# Substitutions in a minibinder against NusB

The target is the transcription antitermination protein NusB from Gammaproteobacteria.

Target sequence: MSTHSKKVRPKQGRTYARRFAMQAFYQWQLVHTDVASLRSQFADNEDFHLADNEYFFEILNGVFKDTQYLDDIISPFLDRPIDQLDAVEHGILWVGTFELMHKIDIPYRVIINEAVEIAKRFGAEGGHKFINGILDKIAKNHRLDIILEPSDNPATPLS

Starting binder sequence: MDDVISFRDARRAFRRIARAPTVPSSDLISLFLELNAYLRQHGDRNPRQRREVERMLRYVRRRLR

Predicted structure:
């Protein structure tokens, strides 16, 4: 017979998964922990049971599959070389860009809002505005649900 | 929005890490980010607590190297 365990709401579980994924990317950038150890360490983190475990691993694996691909998408919208990007912001942009490119079933506004919330919690002053601006541009240039159904940019008039 | 770590919880987490002979880098990273969040949002409230959190940050940073 199943015993009822306390469970996190599905949306909160993904919020924690994104948050932990950003922290893992931050660690990787600073400490160069191999990816297998990185997965294992975060799986054993005290609060990891709050996270959607499968979503955390999906983000981690998806980003580490090709970080250069994501950086090529991000770099055109930066005001500086990507290697000078703050490590917290870079981790957030990896999570957000991965989701914009690969999670078509998640509305782009949700993806951006979740990234902005991570930036508000862990980023530098003004970092959330920077994250919002970058991800908004990425979404408008790459995200199919905006390209196919533009709500804020009507069909280009003849000029 | 999201509440950052309280000073009491930050101190508790720091003491656990400081007493442990080995600590995973992920625990150090998580605490490092939470302590920085505390300073940004609450660091001006109490200069003594701010200085204590700054000392915790320096310790955690050293453990990461």
């Amino acid at each position: 017979m199943s015993t009822h365990s306390k469970k996190v709401r599905p949306k909160q579980g993904r919020t924690y998964a994104r948050r932990f994924a950003m922290q893992a990317f931050y660690q990787w950038q600073l400490v160069h922990t191999d990816v297998a150890s990185l997965r294992s360490q975060f799986a054993d983190n005290e609060d990891f049971h709050l996270a959607d475990n499968e979503y955390f691993f999906e983000i981690l694996n998806g980003v580490f599959k090709d970080t250069q691909y994501l950086d090529d998408i991000i770099s055109p919208f930066l005001d500086r070389p990507i290697d000078q990007l703050d490590a917290v912001e870079h981790g957030i942009l990896w999570v957000g860009t991965f989701e914009l490119m690969h999670k078509i079933d998640i509305p782009y506004r949700v993806i951006i809002n979740e990234a902005v919330e991570i930036a508000k919690r862990f980023g530098a002053e003004g970092g959330h505005k920077f994250i919002n601006g970058i991800l908004d541009k990425i979404a408008k240039n790459h995200r199919l649900d905006i390209i196919l159904e533009p709500s804020d940019n009507p069909a280009t008039p003849l000029s | 929005m999201d509440d950052v770590i309280s000073f009491r919880d930050a101190r508790r987490a720091f003491r656990r890490i400081a007493r442990a002979p080995t600590v995973p880098s992920s625990d150090l990273i998580s605490l490092f980010l939470e302590l920085n969040a505390y300073l940004r949002q609450h660091g001006d409230r109490n200069p003594r607590q701010r200085r204590e959190v700054e000392r915790m940050l320096r310790y955690v940073r050293r453990r990461l190297r």

Every structure and every change in binding described here is computed, not measured.

## Design 1

For binding to the target, the combination of glutamate 34 to glutamine and alanine 37 to proline is predicted to be harmful. In the starting binder, which serves as the template, Glu34 on the second helix forms a salt bridge with target Arg121 and rests against target Phe122. Binder Ala37 only grazes that arginine.

The variant has no reliable bound structure. Glutamine removes the charge and proline tends to disrupt a helix, so either could be responsible. Neither is kept.

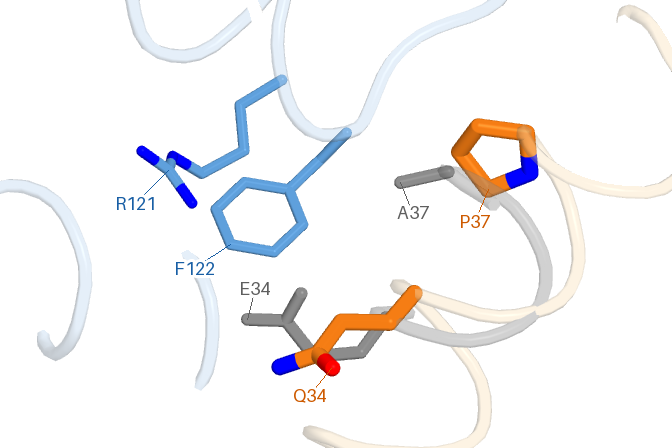
Glutamate 34 to glutamine and alanine 37 to proline near target Arg121 and Phe122, with old side chains gray, new ones orange and target residues blue. Here and below, any dashes link polar atoms that lie close in one sampled model; the text follows the consensus of the predictions, so the two can differ.

## Design 2

When it comes to serine 30 to glutamate with arginine 40 to tyrosine, predicted binding gets much worse. Both sit on the second helix. Binder Ser30 hydrogen-bonds to target Gln23 and Asn45, while binder Arg40 hydrogen-bonds to the backbone of target Arg121 and Gly123 and lies against Phe122 and Ala124.

The variant cannot be placed with confidence. Glutamate may be too long for the serine's site, and tyrosine probably cannot reproduce arginine's backbone bonds. Their effects cannot be separated, and the template stays.

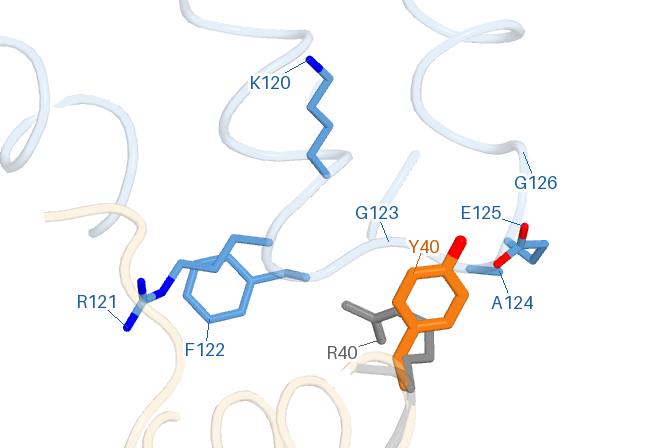
Arginine 40 to tyrosine, overlaid on the template's pose, beside target Lys120 through Gly126.

## Design 3

The binder carrying serine 30 to aspartate and leucine 33 to alanine falls far short of the template in predicted binding. Binder Leu33, a helical turn beyond Ser30, packs against target Gln23, Tyr26 and Phe122.

No dependable pose emerges. Alanine would leave a gap between the target's aromatic rings, and aspartate would put a charge where a neutral hydroxyl meets target Gln23 and Asn45. Either could be costly, and both are dropped.

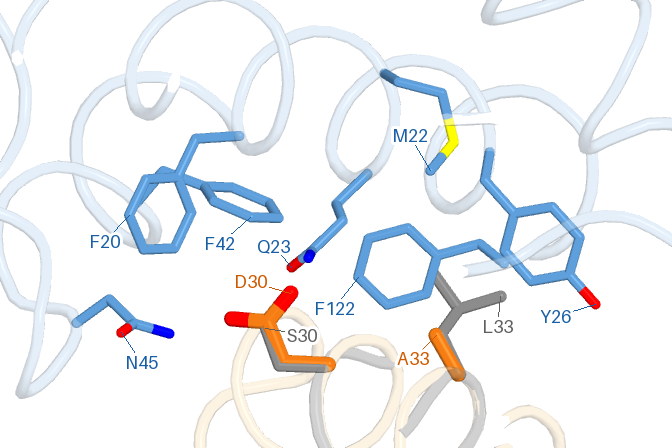
Leucine 33 to alanine and serine 30 to aspartate, overlaid on the template's pose, with target residues including Gln23, Tyr26, Asn45 and Phe122.

## Design 4

For the variant with phenylalanine 32 to tryptophan and leucine 33 to histidine, predicted affinity falls relative to the template. Binder Phe32 and Leu33 both lean on target Tyr26 from the second helix.

The variant's placement is uncertain. Tryptophan may crowd the tyrosine, and histidine brings polar atoms into a largely hydrophobic contact. This design cannot tell those explanations apart, and the template is unchanged.

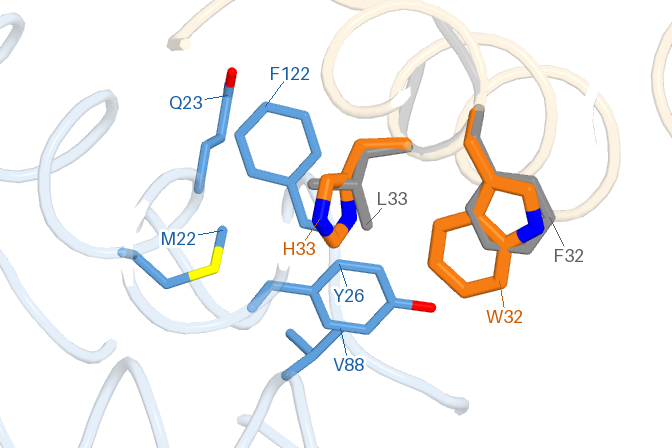
Leucine 33 to histidine and phenylalanine 32 to tryptophan, overlaid on the template's pose, near target Met22, Gln23, Tyr26, Val88 and Phe122.

## Design 5

Aspartate 3 to glycine, together with aspartate 9 to glutamate, has a neutral influence on predicted binding. Binder Asp3, in the N-terminal loop, hydrogen-bonds to target Arg121 through its own backbone, and glycine preserves that bond. Position 9, on the binder's first helix, makes no lasting target contact with either side chain. Neither substitution is adopted here.

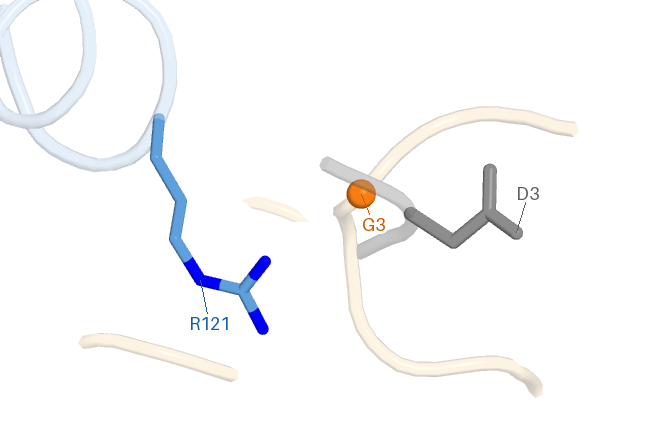
Aspartate 3 to glycine beside target Arg121.

## Design 6

For binding to the target, isoleucine 29 to valine combined with arginine 40 to tyrosine is predicted to be detrimental. Binder Ile29, on the second helix, packs against target Tyr26 and Gln27.

The bound arrangement is unresolved. Valine is a carbon shorter and may loosen that packing, while tyrosine again removes the arginine that bonds to the target backbone. The loss cannot be assigned to either alone, and the pair is discarded.

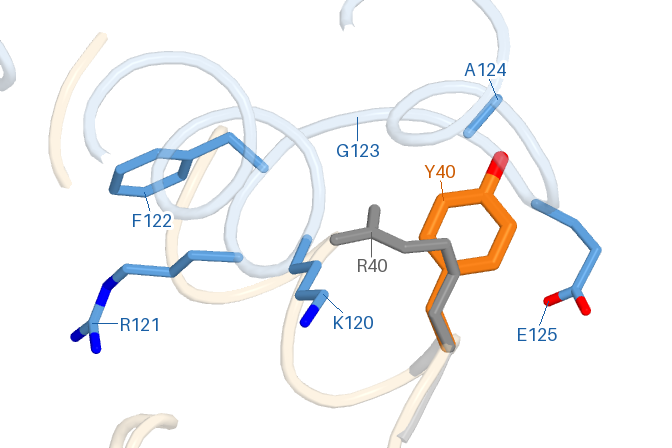
Arginine 40 to tyrosine, overlaid on the template's pose, next to target Lys120 through Glu125.

## Design 7

With proline 24 to serine and arginine 40 to tyrosine, modelled binding gets much worse. Binder Pro24 sits in the loop just before the second helix and touches target Gln41. Serine may make that loop more flexible, though there is no trustworthy pose to check.

Every design with Tyr40 has lowered predicted binding, which casts suspicion on it, but each also carries another substitution. The template stays.

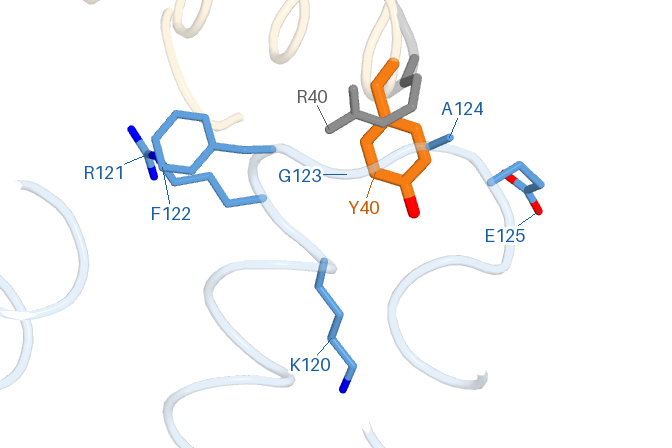
Arginine 40 to tyrosine, laid onto the template's pose, with target Lys120 through Glu125.

## Design 8

The binder carrying isoleucine 29 to leucine greatly underperforms the template in predicted binding. The original packing against target Tyr26 and Gln27 gives way to a complex too uncertain to interpret.

Leucine matches isoleucine in size and hydrophobicity but branches one carbon farther from the backbone. This suggests that the site is sensitive to shape, although branching alone may not suffice, given the earlier design with valine. Binder Ile29 is retained.

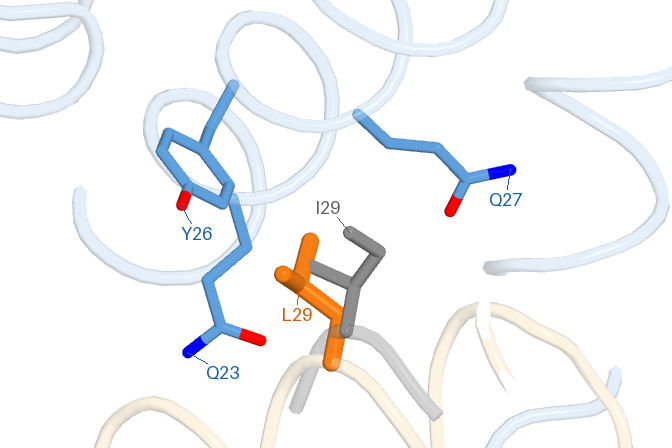
Isoleucine 29 to leucine near target Gln23, Tyr26 and Gln27.

## Design 9

For the aspartate 27 to asparagine variant, predicted affinity rises relative to the template. Binder Asp27, early in the second helix, only brushes target Asn45. Asparagine packs against that residue and hydrogen-bonds to the backbone of target Glu46. This target loop is acidic, with Asp44, Glu46 and Asp47, so a neutral amide that can donate hydrogen bonds plausibly suits it better than a carboxylate.

Other contacts shift too. Binder Ser26 gains hydrogen bonds to target Asn45, the backbones of binder Ser25 and Ser26 release target Gln41, and binder Arg40 loses its bond to the backbone of target Arg121. This design becomes the template.

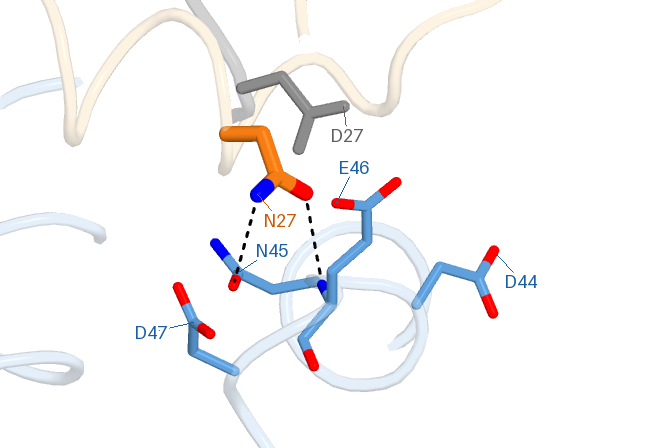
Aspartate 27 to asparagine beside target Asp44, Asn45, Glu46 and Asp47.

## Design 10

Arginine 16 to leucine, on the binder's first helix, strongly disfavors predicted binding. The arginine forms a salt bridge with target Glu46, whereas leucine finds no stable partner. Binder Ser26 also loses its backbone bond to target Asn45, and binder Asn27 no longer packs there.

The salt bridge therefore seems to help hold the acidic loop against the binder. Arg16 stays in the template.

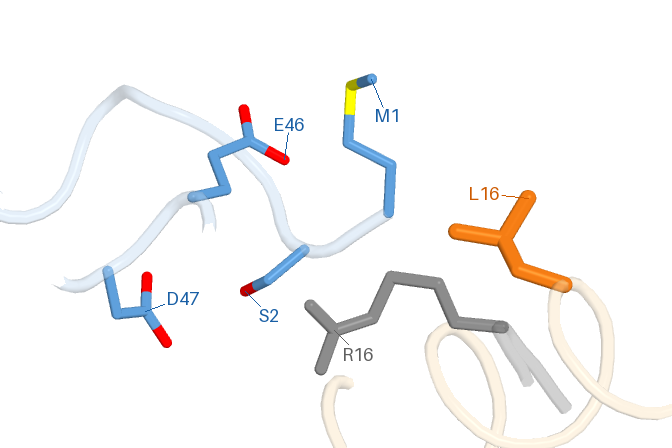
Arginine 16 to leucine, with target Glu46, Asp47, Met1 and Ser2.

## Design 11

For binding to the target, valine 4 to arginine is predicted to be harmful. Binder Val4, in the N-terminal loop, lightly touches target Lys120 and Arg121. Arginine forms a salt bridge with target Glu125 instead. Binder Arg16 also gains one with target Asp47, and binder Arg40 bonds to the backbone of target Phe122.

However, binder Asp3 loses its backbone bond to target Arg121 and comes close to the like-charged target Glu117. These costs may outweigh the new contacts, and valine is kept.

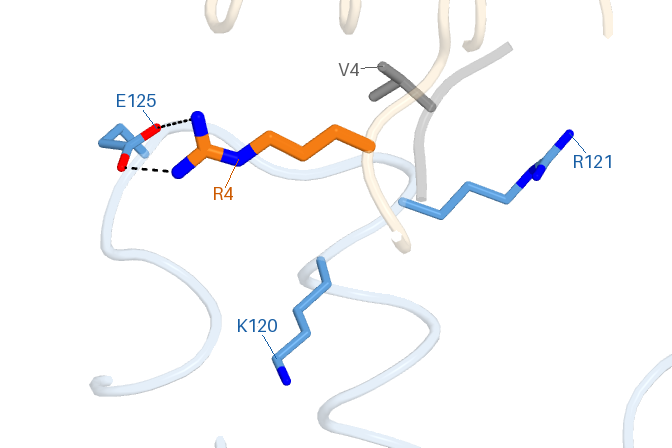
Valine 4 to arginine near target Lys120, Arg121 and Glu125.

## Design 12

When it comes to leucine 33 to histidine on its own, predicted binding gets much worse. The leucine fits against target Gln23, Tyr26 and Phe122, while the histidine variant has no credible pose.

Histidine is thus enough to lower predicted binding without the tryptophan of design 4. Along with the alanine design, this suggests a need for a nonpolar side chain that fills the space. The template keeps Leu33.

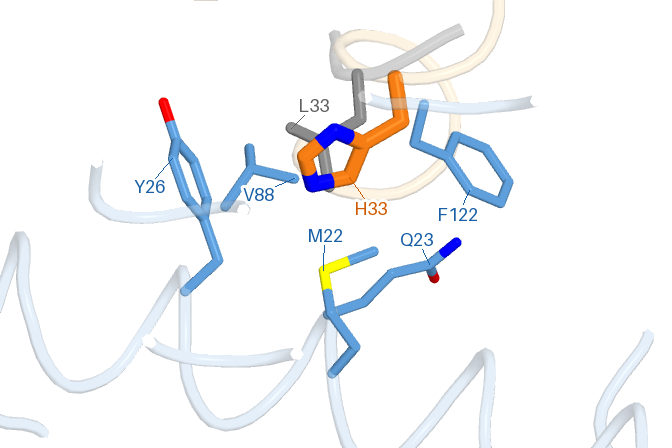
Leucine 33 to histidine among target Met22, Gln23, Tyr26, Val88 and Phe122.

## Design 13

The binder carrying arginine 40 to leucine outperforms the template in predicted binding. In this template, binder Arg40 no longer makes the starting design's hydrogen bonds and simply rests on target Ala124. Leucine keeps that contact.

The contacts do not explain the gain. A compact, helix-friendly hydrophobe may suit the alanine better than a flexible, unpaired charge does, or than the bulky tyrosine tried on the earlier template. Leu40 joins Asn27 in the new template.

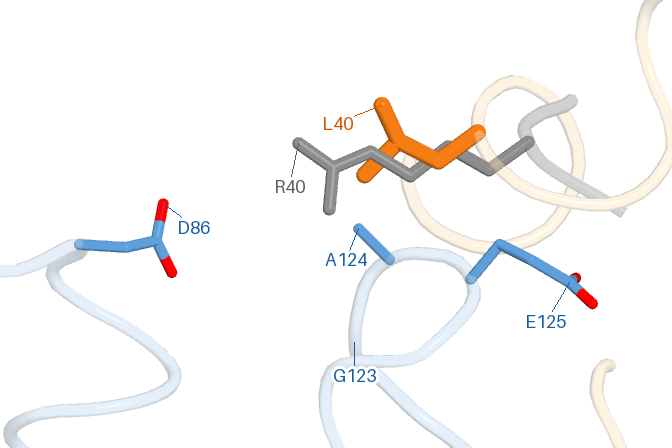
Arginine 40 to leucine near target Asp86, Gly123, Ala124 and Glu125.

## Design 14

For the glutamine 41 to lysine variant, predicted affinity falls sharply. Binder Gln41, on the second helix, hydrogen-bonds to the backbone of target Lys120 and Gly123 and packs against Ala124 and Glu125. Lysine retains only the Lys120 bond.

Elsewhere, binder Ser25 settles against target Gln41, and binder Asp3 touches target Lys120 while approaching the like-charged Glu117. The glutamine amide appears to fit the target's backbone turn in a way that lysine's amine cannot, so glutamine remains.

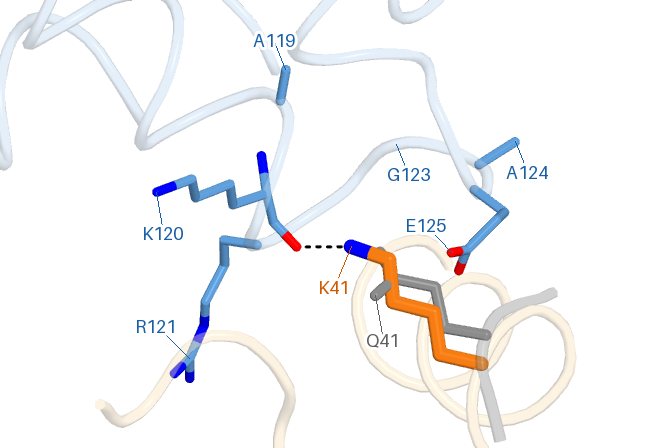
Glutamine 41 to lysine, with target residues including Lys120, Gly123, Ala124 and Glu125.

## Design 15

Serine 30 to threonine, within the binder's second helix, has essentially no influence on predicted binding. Threonine keeps the hydrogen bond to target Gln23 and adds packing against it, but gives up the bond to target Asn45. The gain and loss may roughly cancel, and the template is unchanged.

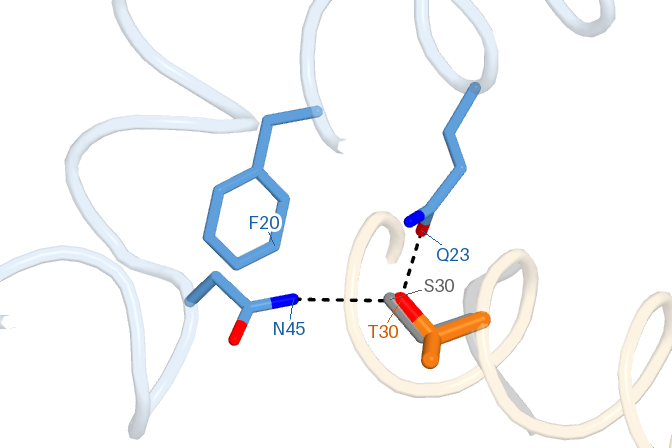
Serine 30 to threonine near target Phe20, Gln23 and Asn45.

## Design 16

For binding to the target, aspartate 3 to glycine together with serine 30 to threonine is predicted to be beneficial. Binder Gly3 preserves the backbone bond to target Arg121, and binder Thr30 again trades the bond to target Asn45 for packing on Gln23. A new backbone-to-backbone hydrogen bond joins binder Val4 to target Lys120.

Glycine may let the loop settle closer while removing a negative charge near target Glu117. Still, both substitutions appeared earlier in neutral designs, glycine in a different background, so the credit goes to the pair. Both enter the template.

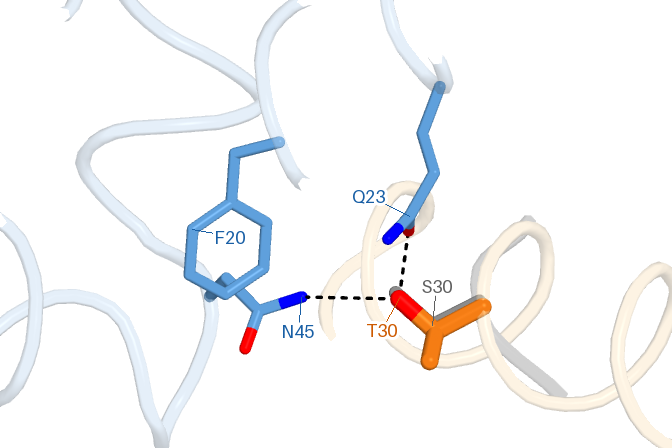
Serine 30 to threonine beside target Phe20, Gln23 and Asn45.

## Design 17

With glutamine 41 to histidine, predicted binding gets worse. Histidine keeps the packing on target Ala124 and Glu125 and the bond to the backbone of Gly123, but exchanges the backbone bond at target Lys120 for one at Glu125.

Lysine preserved the Lys120 bond and histidine preserves the Gly123 bond, yet both lower predicted binding. Glutamine's advantage may lie in bridging these sites, and it is retained.

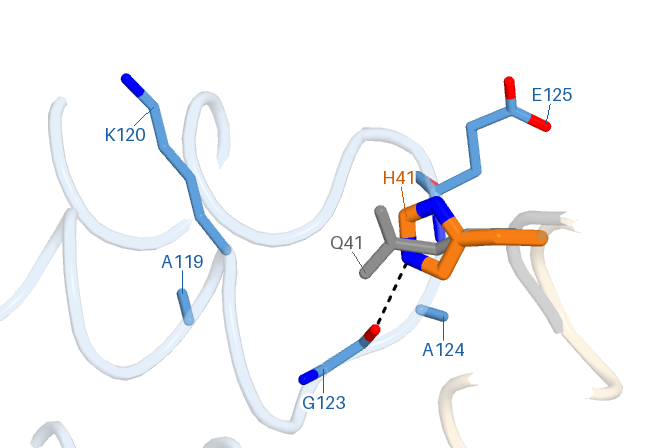
Glutamine 41 to histidine near target Ala119, Lys120, Gly123, Ala124 and Glu125.

## The final binder and what NusB wants

The best binder is design 16, which carries aspartate 3 to glycine, aspartate 27 to asparagine, serine 30 to threonine and arginine 40 to leucine. Its interface is modelled with confidence, and its predicted binding is far better than that of the starting design.

Final binder sequence: MDGVISFRDARRAFRRIARAPTVPSSNLITLFLELNAYLLQHGDRNPRQRREVERMLRYVRRRLR

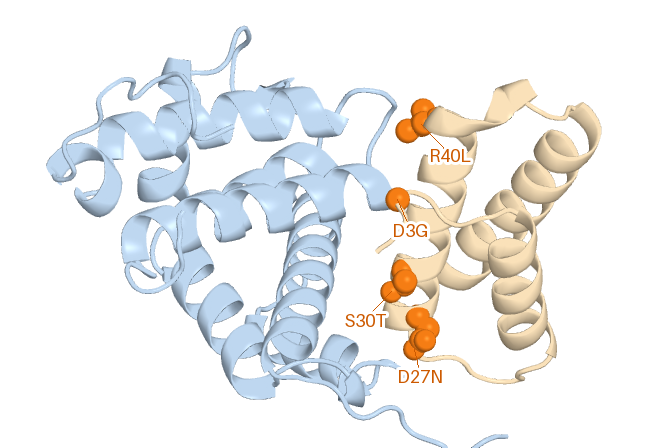
The final complex, with the target pale blue, the binder pale orange and side chains that differ from the start as orange spheres.

Around target Gln23, Tyr26 and Phe122, the predictions favor well-fitted hydrophobes on the binder's second helix. Leucine suits position 33, and isoleucine is preferred at 29 even though it makes no steady contact in the final model. Binder Phe32 and Ala37 add packing, and position 30 takes a small hydroxyl side chain.

At the target's acidic loop, they favor a positive charge at binder position 16 to pair with Glu46, and a neutral amide at 27, supported by Ser26's bonds to target Asn45.

Along target Lys120 to Glu125, they favor glutamine at binder position 41 to bridge backbone groups, leucine at 40, and an N-terminal loop that binds through its backbone, with Gly3 (alongside Thr30) and Val4. Binder Glu34 keeps its salt bridge to target Arg121, though its contribution is never isolated.

The predictions argue against histidine at binder position 33, leucine at 29 or 16, aspartate at 27, lysine or histidine at 41, and arginine at 4 despite its added salt bridge. Acids at 30, alanine at 33, proline at 37 and tyrosine at 40 are also suspect, but the evidence against them comes only from paired substitutions.